Q: What chemical problem does this site on the DUF6950 domain-containing protein pose?

A: It mixes aromatic and aliphatic side chains with charged groups, spread over helices, strands and loops. A binder must cover the greasy surface while leaving polar atoms with either a partner or access to water. All structures and binding outcomes here are computed predictions, not measurements.

Q: The target sequence is MADPDWSHHCGDLWRAHVLAATGRDICDIVGPSPRRARDWVAMMRRLGVRDMAGVIAAVHGLAIDTRRARRGDIVQIGWAIGVCRGELAEFYGGVMVPAKRTERAWQLQTLLHILPFRSNNSLPALH

The starting design, a 65-residue minibinder, is MRVLSEEEFREFERAQREFERRAEEWVRRRGYRGDELYYAARALEGAKFFDWFLPVLEEMRRRRR

Predicted structure:
Amino acid sequence: MADPDWSHHCGDLWRAHVLAATGRDICDIVGPSPRRARDWVAMMRRLGVRDMAGVIAAVHGLAIDTRRARRGDIVQIGWAIGVCRGELAEFYGGVMVPAKRTERAWQLQTLLHILPFRSNNSLPALH
Amino acid sequence: MRVLSEEEFREFERAQREFERRAEEWVRRRGYRGDELYYAARALEGAKFFDWFLPVLEEMRRRRR
């Protein structure tokens, strides 16, 4: 297998979605978007996590029951990262599967609201 | 938009396990060892699976037509 192009990765869907929905860049929490395999290793070590589920949890907190996932929540099958769109979940490349087949989920906004001093970015003006 | 059929979803699940093995082989060939090999393989699995899988899905769809 040739050297992968790390400038694009399945976390791109997750990052773009969170930014659009909340105004927050997950890279402000987990660090710069990795450009090489060693960047991923450094990120996981810095966060004290062992896989992508751990990286997601560092942003969104504890996983929830996938049956309780709502539109916009982050989901996972195996180690693939996706976004709940309702009855379907979207993964990188526009791959759609029934949301009921997802194995893990995280609330989109749970971690973004837990800090003692809140940024205005975490309080949606839509309310 | 590629809504997966039941057959395609089964292939998606099988392909994730195969890519796990391929990712470990790649990082080992790049000289990763010990716990660095573990983290690099997990990152490659999480980051690049779809670059590998989307051509498989396109081929499956081509054969059905």

With that as the running best, is the binder mutant Leu4→Phe, Arg29→Leu predicted to bind worse?

A: Yes, worse, and it has no reliable modelled pose. Binder Leu4 lies against target Val95 and Val97 and shares a backbone hydrogen bond with target Met96, whereas binder Arg29 has no lasting contact. A ring may be too bulky beside that strand, though neither substitution is tested alone.

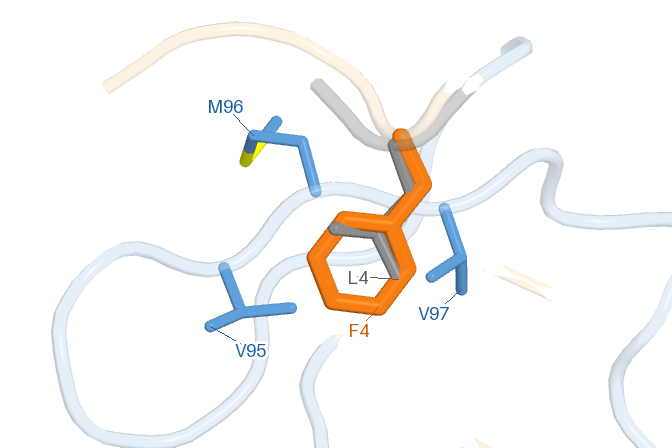
Leu4→Phe is shown with the old side chain gray, the new one orange, and target Val95, Met96 and Val97 blue. Only one of the repeated predictions is pictured each time, with dashes for its possible hydrogen bonds; the text goes by what most predictions agree on, which may be fewer bonds.

Q: What happens to predicted binding when the binder carries Tyr39→Gly and Ala47→Leu?

A: It probably stays level, so neither is kept. Binder Tyr39 covers target Val41, Met44, Arg45 and Arg50, while glycine only grazes the first two. Leucine keeps alanine's contacts with target Trp6, His9 and Trp40 and also reaches Met52. The loss and gain may cancel.

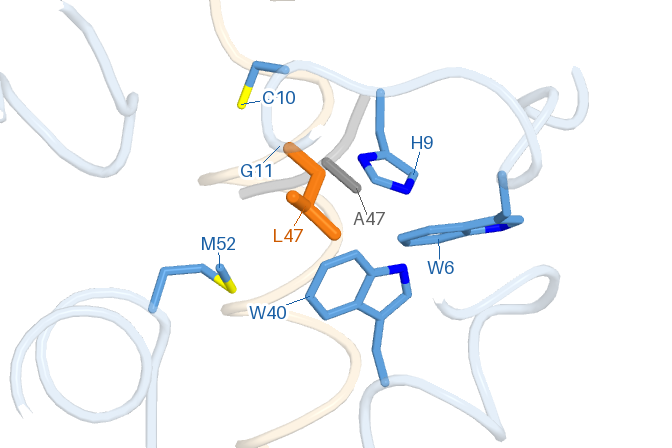
Ala47→Leu is shown with target Trp6, His9, Trp40 and Met52.

Q: Do Phe9→Ile and Arg29→Glu give better predicted affinity than the running best?

A: No, about equal. Isoleucine keeps target Val97 but trades Ile77 and Arg101 for Pro98, and binder position 29 stays off the interface. Binder Glu13 leaves the like-charged target Glu103 for a salt bridge with target Arg101, which may compensate for the missing ring.

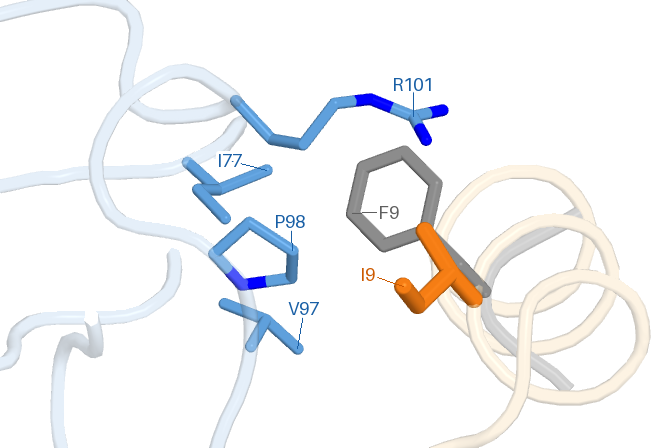
Phe9→Ile is shown with target Ile77, Val97, Pro98 and Arg101.

Q: Compared with the running best, has modelled binding improved with Met1→Leu and Val3→Tyr?

A: No, it has declined. Both positions still touch target Met96, and position 3 retains target Leu88, so the local contacts do not explain it. Farther away, binder Gln16 loses its hydrogen bond to target Ile77, and binder Asp35 its salt bridge to target Arg45.

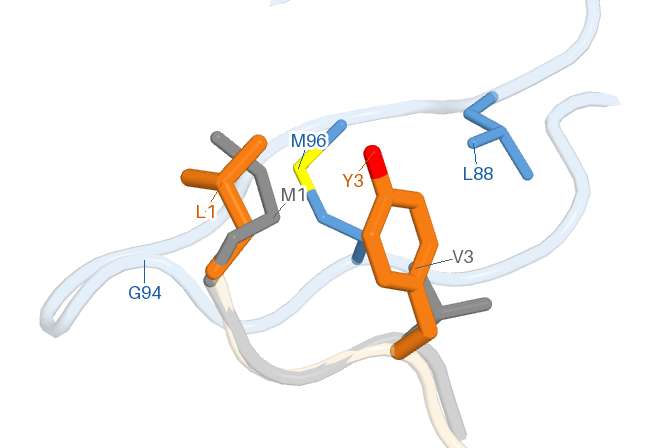
Val3→Tyr and Met1→Leu are shown with target Leu88, Gly94 and Met96.

Q: Is the Phe12→Glu, Tyr38→Pro mutant expected to bind worse?

A: Yes, far worse, with no dependable placement on the target. In the running best, binder Phe12 rests on target Ile77 and binder Tyr38 on target Arg50. Glutamate would put charge against a hydrocarbon side chain, and proline could distort the binder's second helix. Either might be responsible.

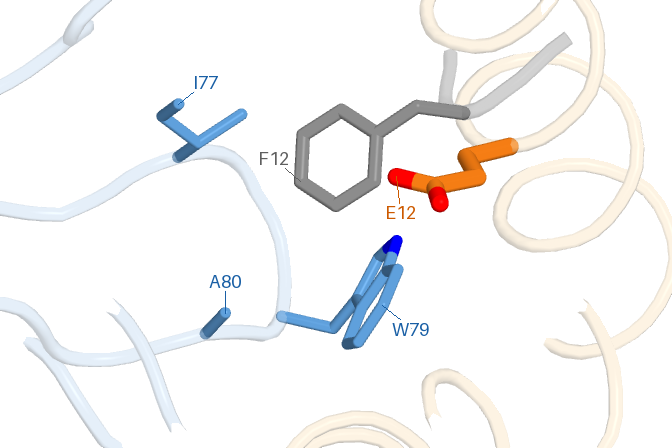
Phe12→Glu is shown with target Ile77, Trp79 and Ala80.

Q: What happens to predicted binding with Leu4→Trp and Gln16→Phe?

A: It deteriorates sharply, and the pose becomes uncertain. Phenylalanine cannot make binder Gln16's hydrogen bond to the backbone of target Ile77. An aromatic at binder position 4 again accompanies an unresolved pose, suggesting limited room beside target Val95 and Val97.

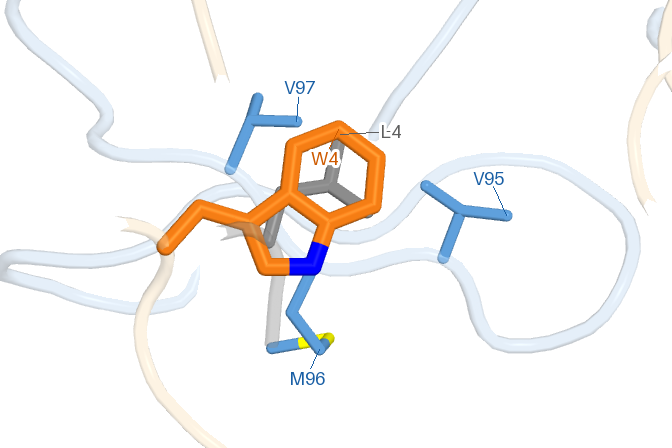
Leu4→Trp is shown with target Val95, Met96 and Val97.

Q: Do Trp26→Tyr and Ala47→Leu give better computed affinity?

A: No, about equal. Binder Trp26 touches target Met1, Asp3 and Pro4 and hydrogen-bonds to that methionine's backbone, while tyrosine keeps only Pro4. Binder Leu47 again adds target Met52, perhaps offsetting the smaller ring.

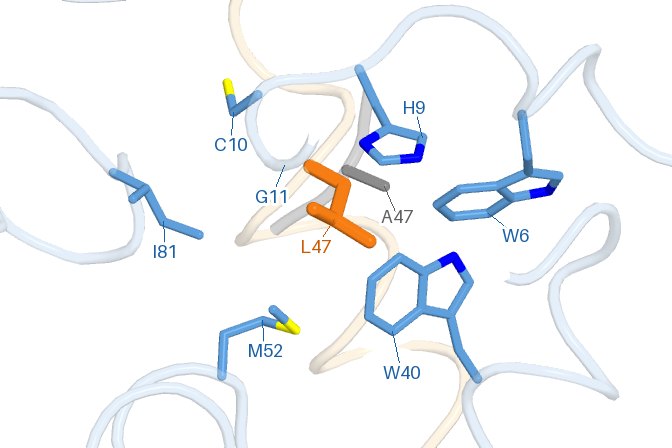
Ala47→Leu is shown with target Trp6, His9, Trp40, Met52 and Ile81.

Q: Against the running best, has predicted binding improved with Arg29→Ile and Phe50→Thr?

A: No, it is on a par. Binder position 29 still has no stable partner. Threonine retains target Tyr92 and Val95 but gives up Ala80 and Phe91. New packing of binder Gln16 on target Gly78, and binder Asp51 on target Tyr92, may make up the difference.

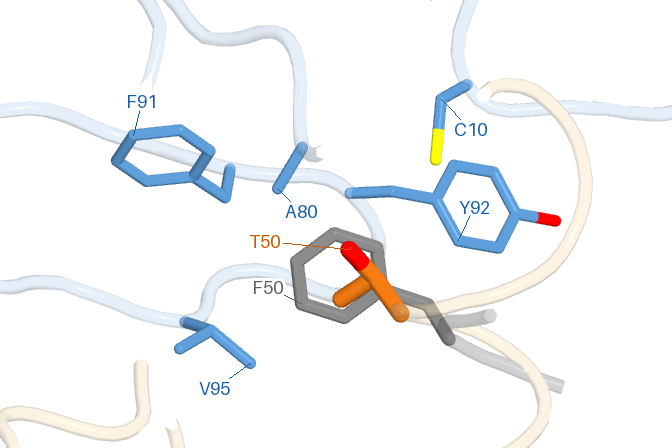
Phe50→Thr is shown with target Ala80, Phe91, Tyr92 and Val95.

Q: Is the Glu36→Asp, Ala47→Met mutant predicted to bind worse?

A: No, better, and it becomes the running best. Aspartate preserves the salt bridge with target Arg45. Methionine keeps alanine's contacts and extends the packing to target Cys10, Gly11, Met52 and Ile81. Its flexible, nonpolar chain plausibly fills space that alanine leaves empty, although the shorter acid may contribute too.

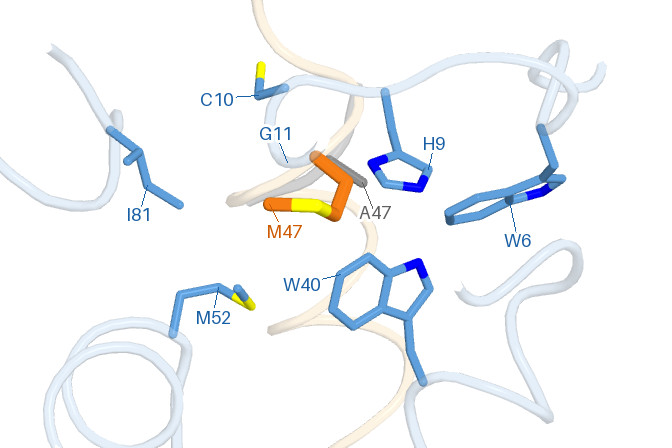
Ala47→Met is shown with target Trp6, His9, Cys10, Gly11, Trp40, Met52 and Ile81.

Q: What happens to modelled binding when that design takes Arg30→Tyr and Met47→Ile?

A: It probably stays level, and neither is carried forward. Tyrosine exchanges a salt bridge with target Asp3 for packing on target Met1 and Pro4, while binder Tyr32 supplies that aspartate with a hydrogen bond. Isoleucine reaches less of the pocket but retains target His9, Trp40 and Met52, so methionine may not be uniquely suitable.

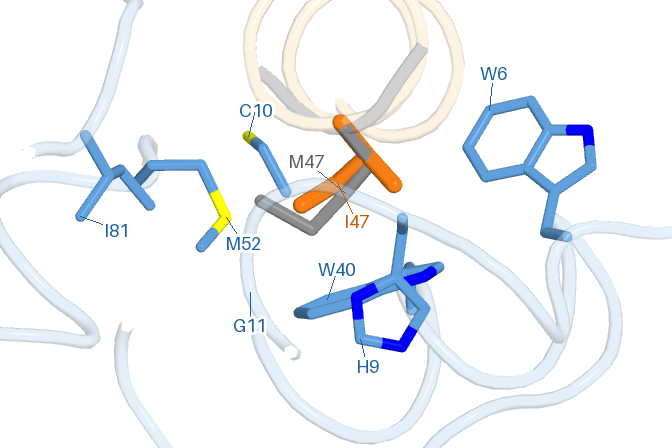
Met47→Ile is shown with target Trp6, His9, Trp40 and Met52.

Q: Do Tyr38→Glu and Ala43→Gly give better predicted affinity?

A: Yes, better, and both join the running best. Yet both positions lose contact: glutamate only brushes target Arg50, where tyrosine packs and hydrogen-bonds, and glycine skims target Trp40 and Met44, where alanine rests on Trp40. Meanwhile, binder Tyr32 gains target Ala37 and Val41, and binder Asp36 also meets that valine. Less bulk may let the helix settle differently, though binder Met47 loses target Cys10 and Gly11, so the contacts give no clear explanation.

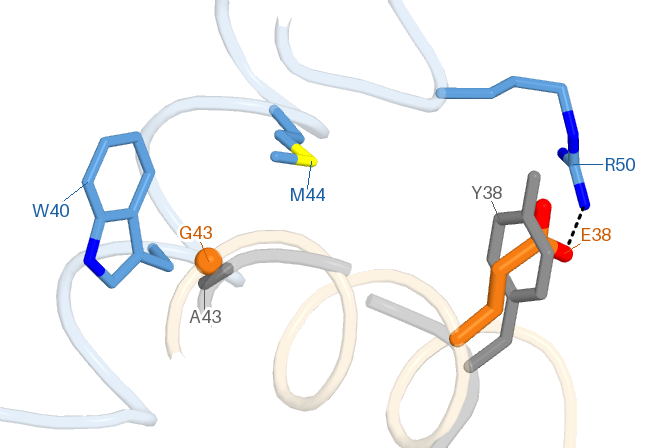
Ala43→Gly and Tyr38→Glu are shown with target Trp40, Met44 and Arg50.

Q: Compared with this running best, has computed binding improved with Tyr39→Leu and Phe50→Pro?

A: No, it has declined. Leucine keeps tyrosine's packing partners but lacks its hydrogen bond to target Arg50. Proline loses target Ala80, Phe91 and Val95. Since threonine is tolerated at binder position 50 in an earlier mutant, proline's strain on a helix may matter more than its size.

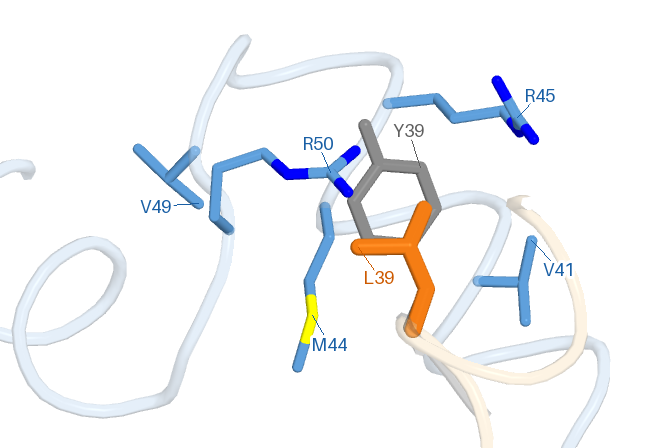
Tyr39→Leu is shown with target Val41, Met44, Arg45 and Arg50.

Q: Is the Glu20→Gln, Leu44→Glu mutant expected to bind worse?

A: Yes, worse. Binder position 20 loses only a glancing contact with target Trp79, while position 44 loses its packing against target Trp6. The latter seems the likelier cause, since leucine can shield an indole ring whereas a carboxylate prefers water.

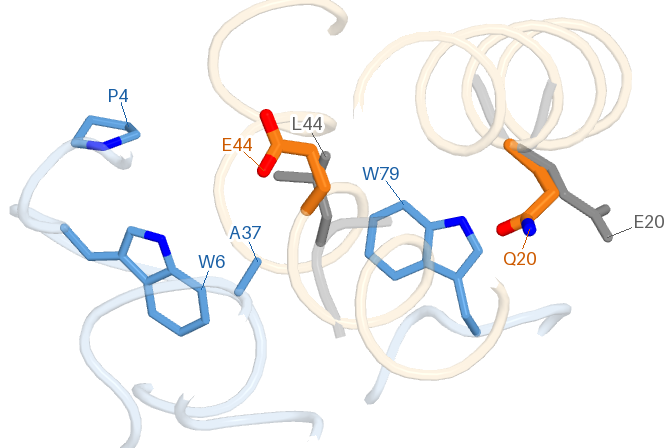
Leu44→Glu and Glu20→Gln are shown with target Pro4, Trp6, Ala37 and Trp79.

Q: What happens to predicted binding with Tyr39→Phe and Phe50→Lys?

A: It deteriorates greatly, and no convincing pose emerges. Binder position 39 loses just the hydroxyl, which can hydrogen-bond to target Arg50. Lysine would bring charge into the largely nonpolar patch of target Cys10, Ala80, Phe91, Tyr92 and Val95, plausibly the larger cost.

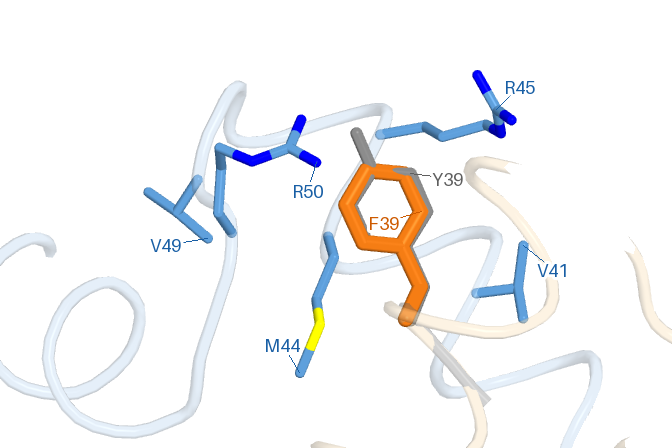
Tyr39→Phe is shown with target Val41, Met44, Arg45 and Arg50.

Q: Do Gly43→Ala and Met47→Ala give better modelled affinity?

A: No, poorer. Both restore starting residues. Binder Ala43 packs against target Trp6 and Trp40, but position 47 no longer reaches Trp40, and binder Tyr32 loses target Ala37, Arg38 and Val41. This fits a preference for a tiny residue at 43 and a longer one at 47, without separating the two.

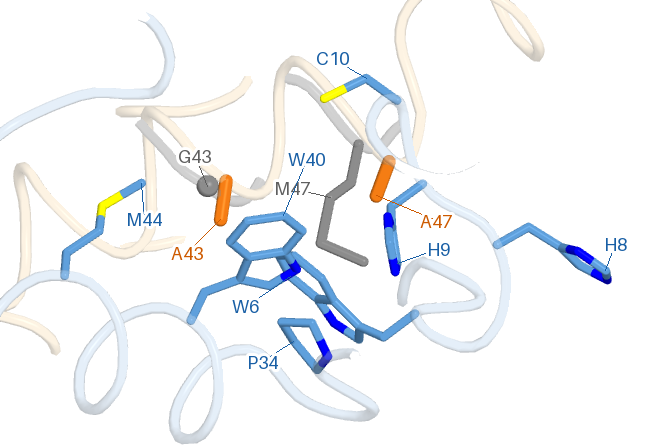
Met47→Ala and Gly43→Ala are shown with target Trp6, His9, Trp40 and Met44.

Q: Against the running best, has predicted binding improved with Tyr32→Phe and Gly46→Leu?

A: Yes, it has improved, and this mutant becomes the running best. Glycine hardly reaches target Cys10 and Trp79, whereas leucine nestles against target Trp40, Met52 and Ile81. Phenylalanine keeps target Ala37 and Val41 and replaces a hydrogen bond to the Arg38 backbone with packing. Filling hydrophobic space with a good helix former is an attractive explanation, but either substitution could contribute.

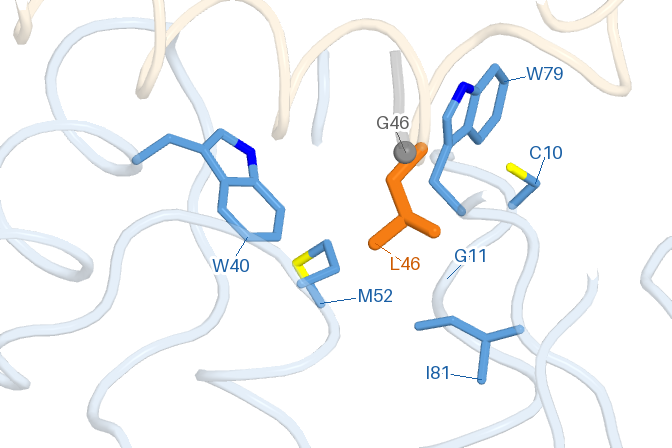
Gly46→Leu is shown with target Cys10, Trp40, Met52, Trp79 and Ile81.

Q: Is the Tyr39→Arg, Met47→His mutant predicted to bind worse?

A: Yes, worse, despite new hydrogen bonds. Arginine keeps tyrosine's packing partners and bonds to the backbone of target Val49, but puts positive charge near target Arg45. Histidine bonds to target His8 and Trp40 in methionine's pocket. Repulsion and the cost of taking polar groups out of water may outweigh those bonds.

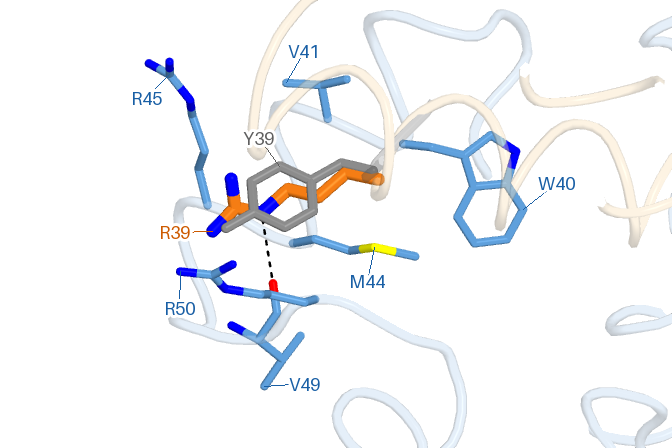
Tyr39→Arg is shown with target Val41, Met44, Arg45, Val49 and Arg50.

Q: What happens to computed binding with Phe9→Gln and Glu45→Tyr?

A: It probably deteriorates. Glutamine touches target Pro98 and hydrogen-bonds to Arg101 but abandons Ile77 and Val97. Tyrosine keeps target Trp79 and adds Ala80, which binder Phe12 loses. The tolerated isoleucine at binder position 9 retains target Val97, hinting that nonpolar cover there matters.

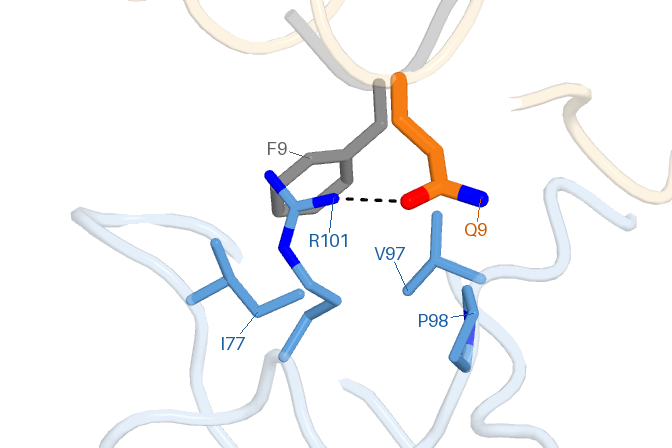
Phe9→Gln is shown with target Ile77, Val97, Pro98 and Arg101.

Q: Do Arg2→Met and Phe32→Glu give better predicted affinity?

A: No, far poorer. Binder position 2 keeps its backbone hydrogen bonds with target Gly94 and Met96. Glutamate, however, loses all of phenylalanine's packing on target Ala37, Arg38 and Val41, making it the likelier cause. Binder Phe12, Gln16 and Trp26 also shed contacts.

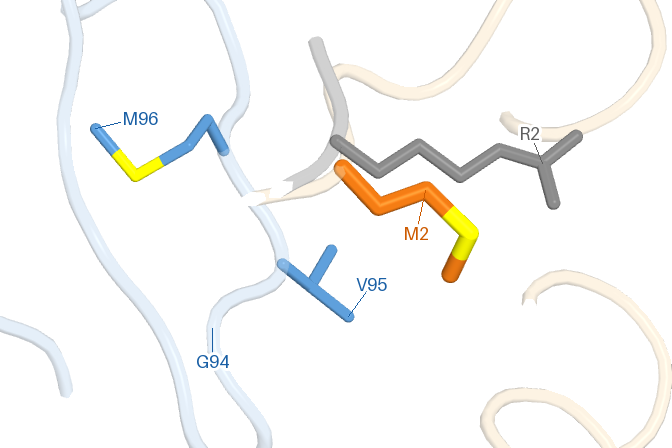
Arg2→Met is shown with target Gly94, Val95 and Met96.

Q: Which design is best overall?

A: The one carrying Tyr32→Phe, Glu36→Asp, Tyr38→Glu, Ala43→Gly, Gly46→Leu and Ala47→Met. It is predicted to bind far better than the start, with a confidently modelled interface.

Its sequence is MRVLSEEEFREFERAQREFERRAEEWVRRRGFRGDDLEYAARGLELMKFFDWFLPVLEEMRRRRR

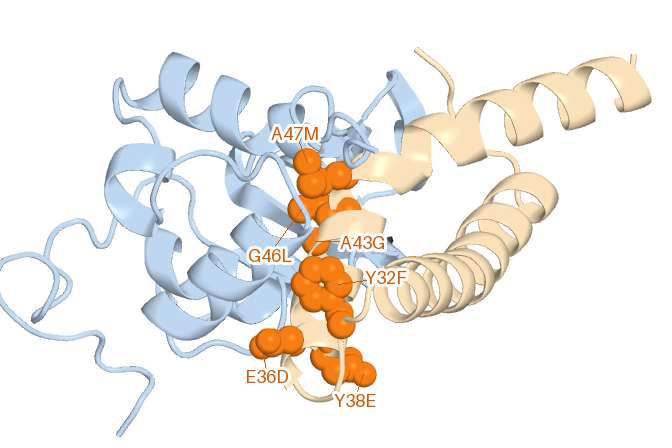
The whole final complex is shown with the target pale blue, the binder pale orange, and side chains that differ from the start as orange spheres.

Q: What does this target want from a binder?

A: The predictions favor a second helix with sizeable nonpolar side chains: Leu44 on target Trp6, Leu46 and Met47 around target Trp40, and Phe50 by target Phe91, Tyr92 and Val95. Gly43 and Glu38 are favored as a pair, and binder Phe32 covers target Ala37 and Val41.

At the binder's N-terminal end, they favor backbone pairing with target Gly94 and Met96, leucine at position 4, and nonpolar side chains at 9 and 12 over target Val97 and Ile77. Salt bridges, such as binder Asp36 with target Arg45, accompany this packing.

They disfavor aromatics at binder position 4, proline in the second helix, charge at 12, 32, 44 or 50, and arginine at 39. Because every mutant carries two substitutions, each preference for a single position remains an inference.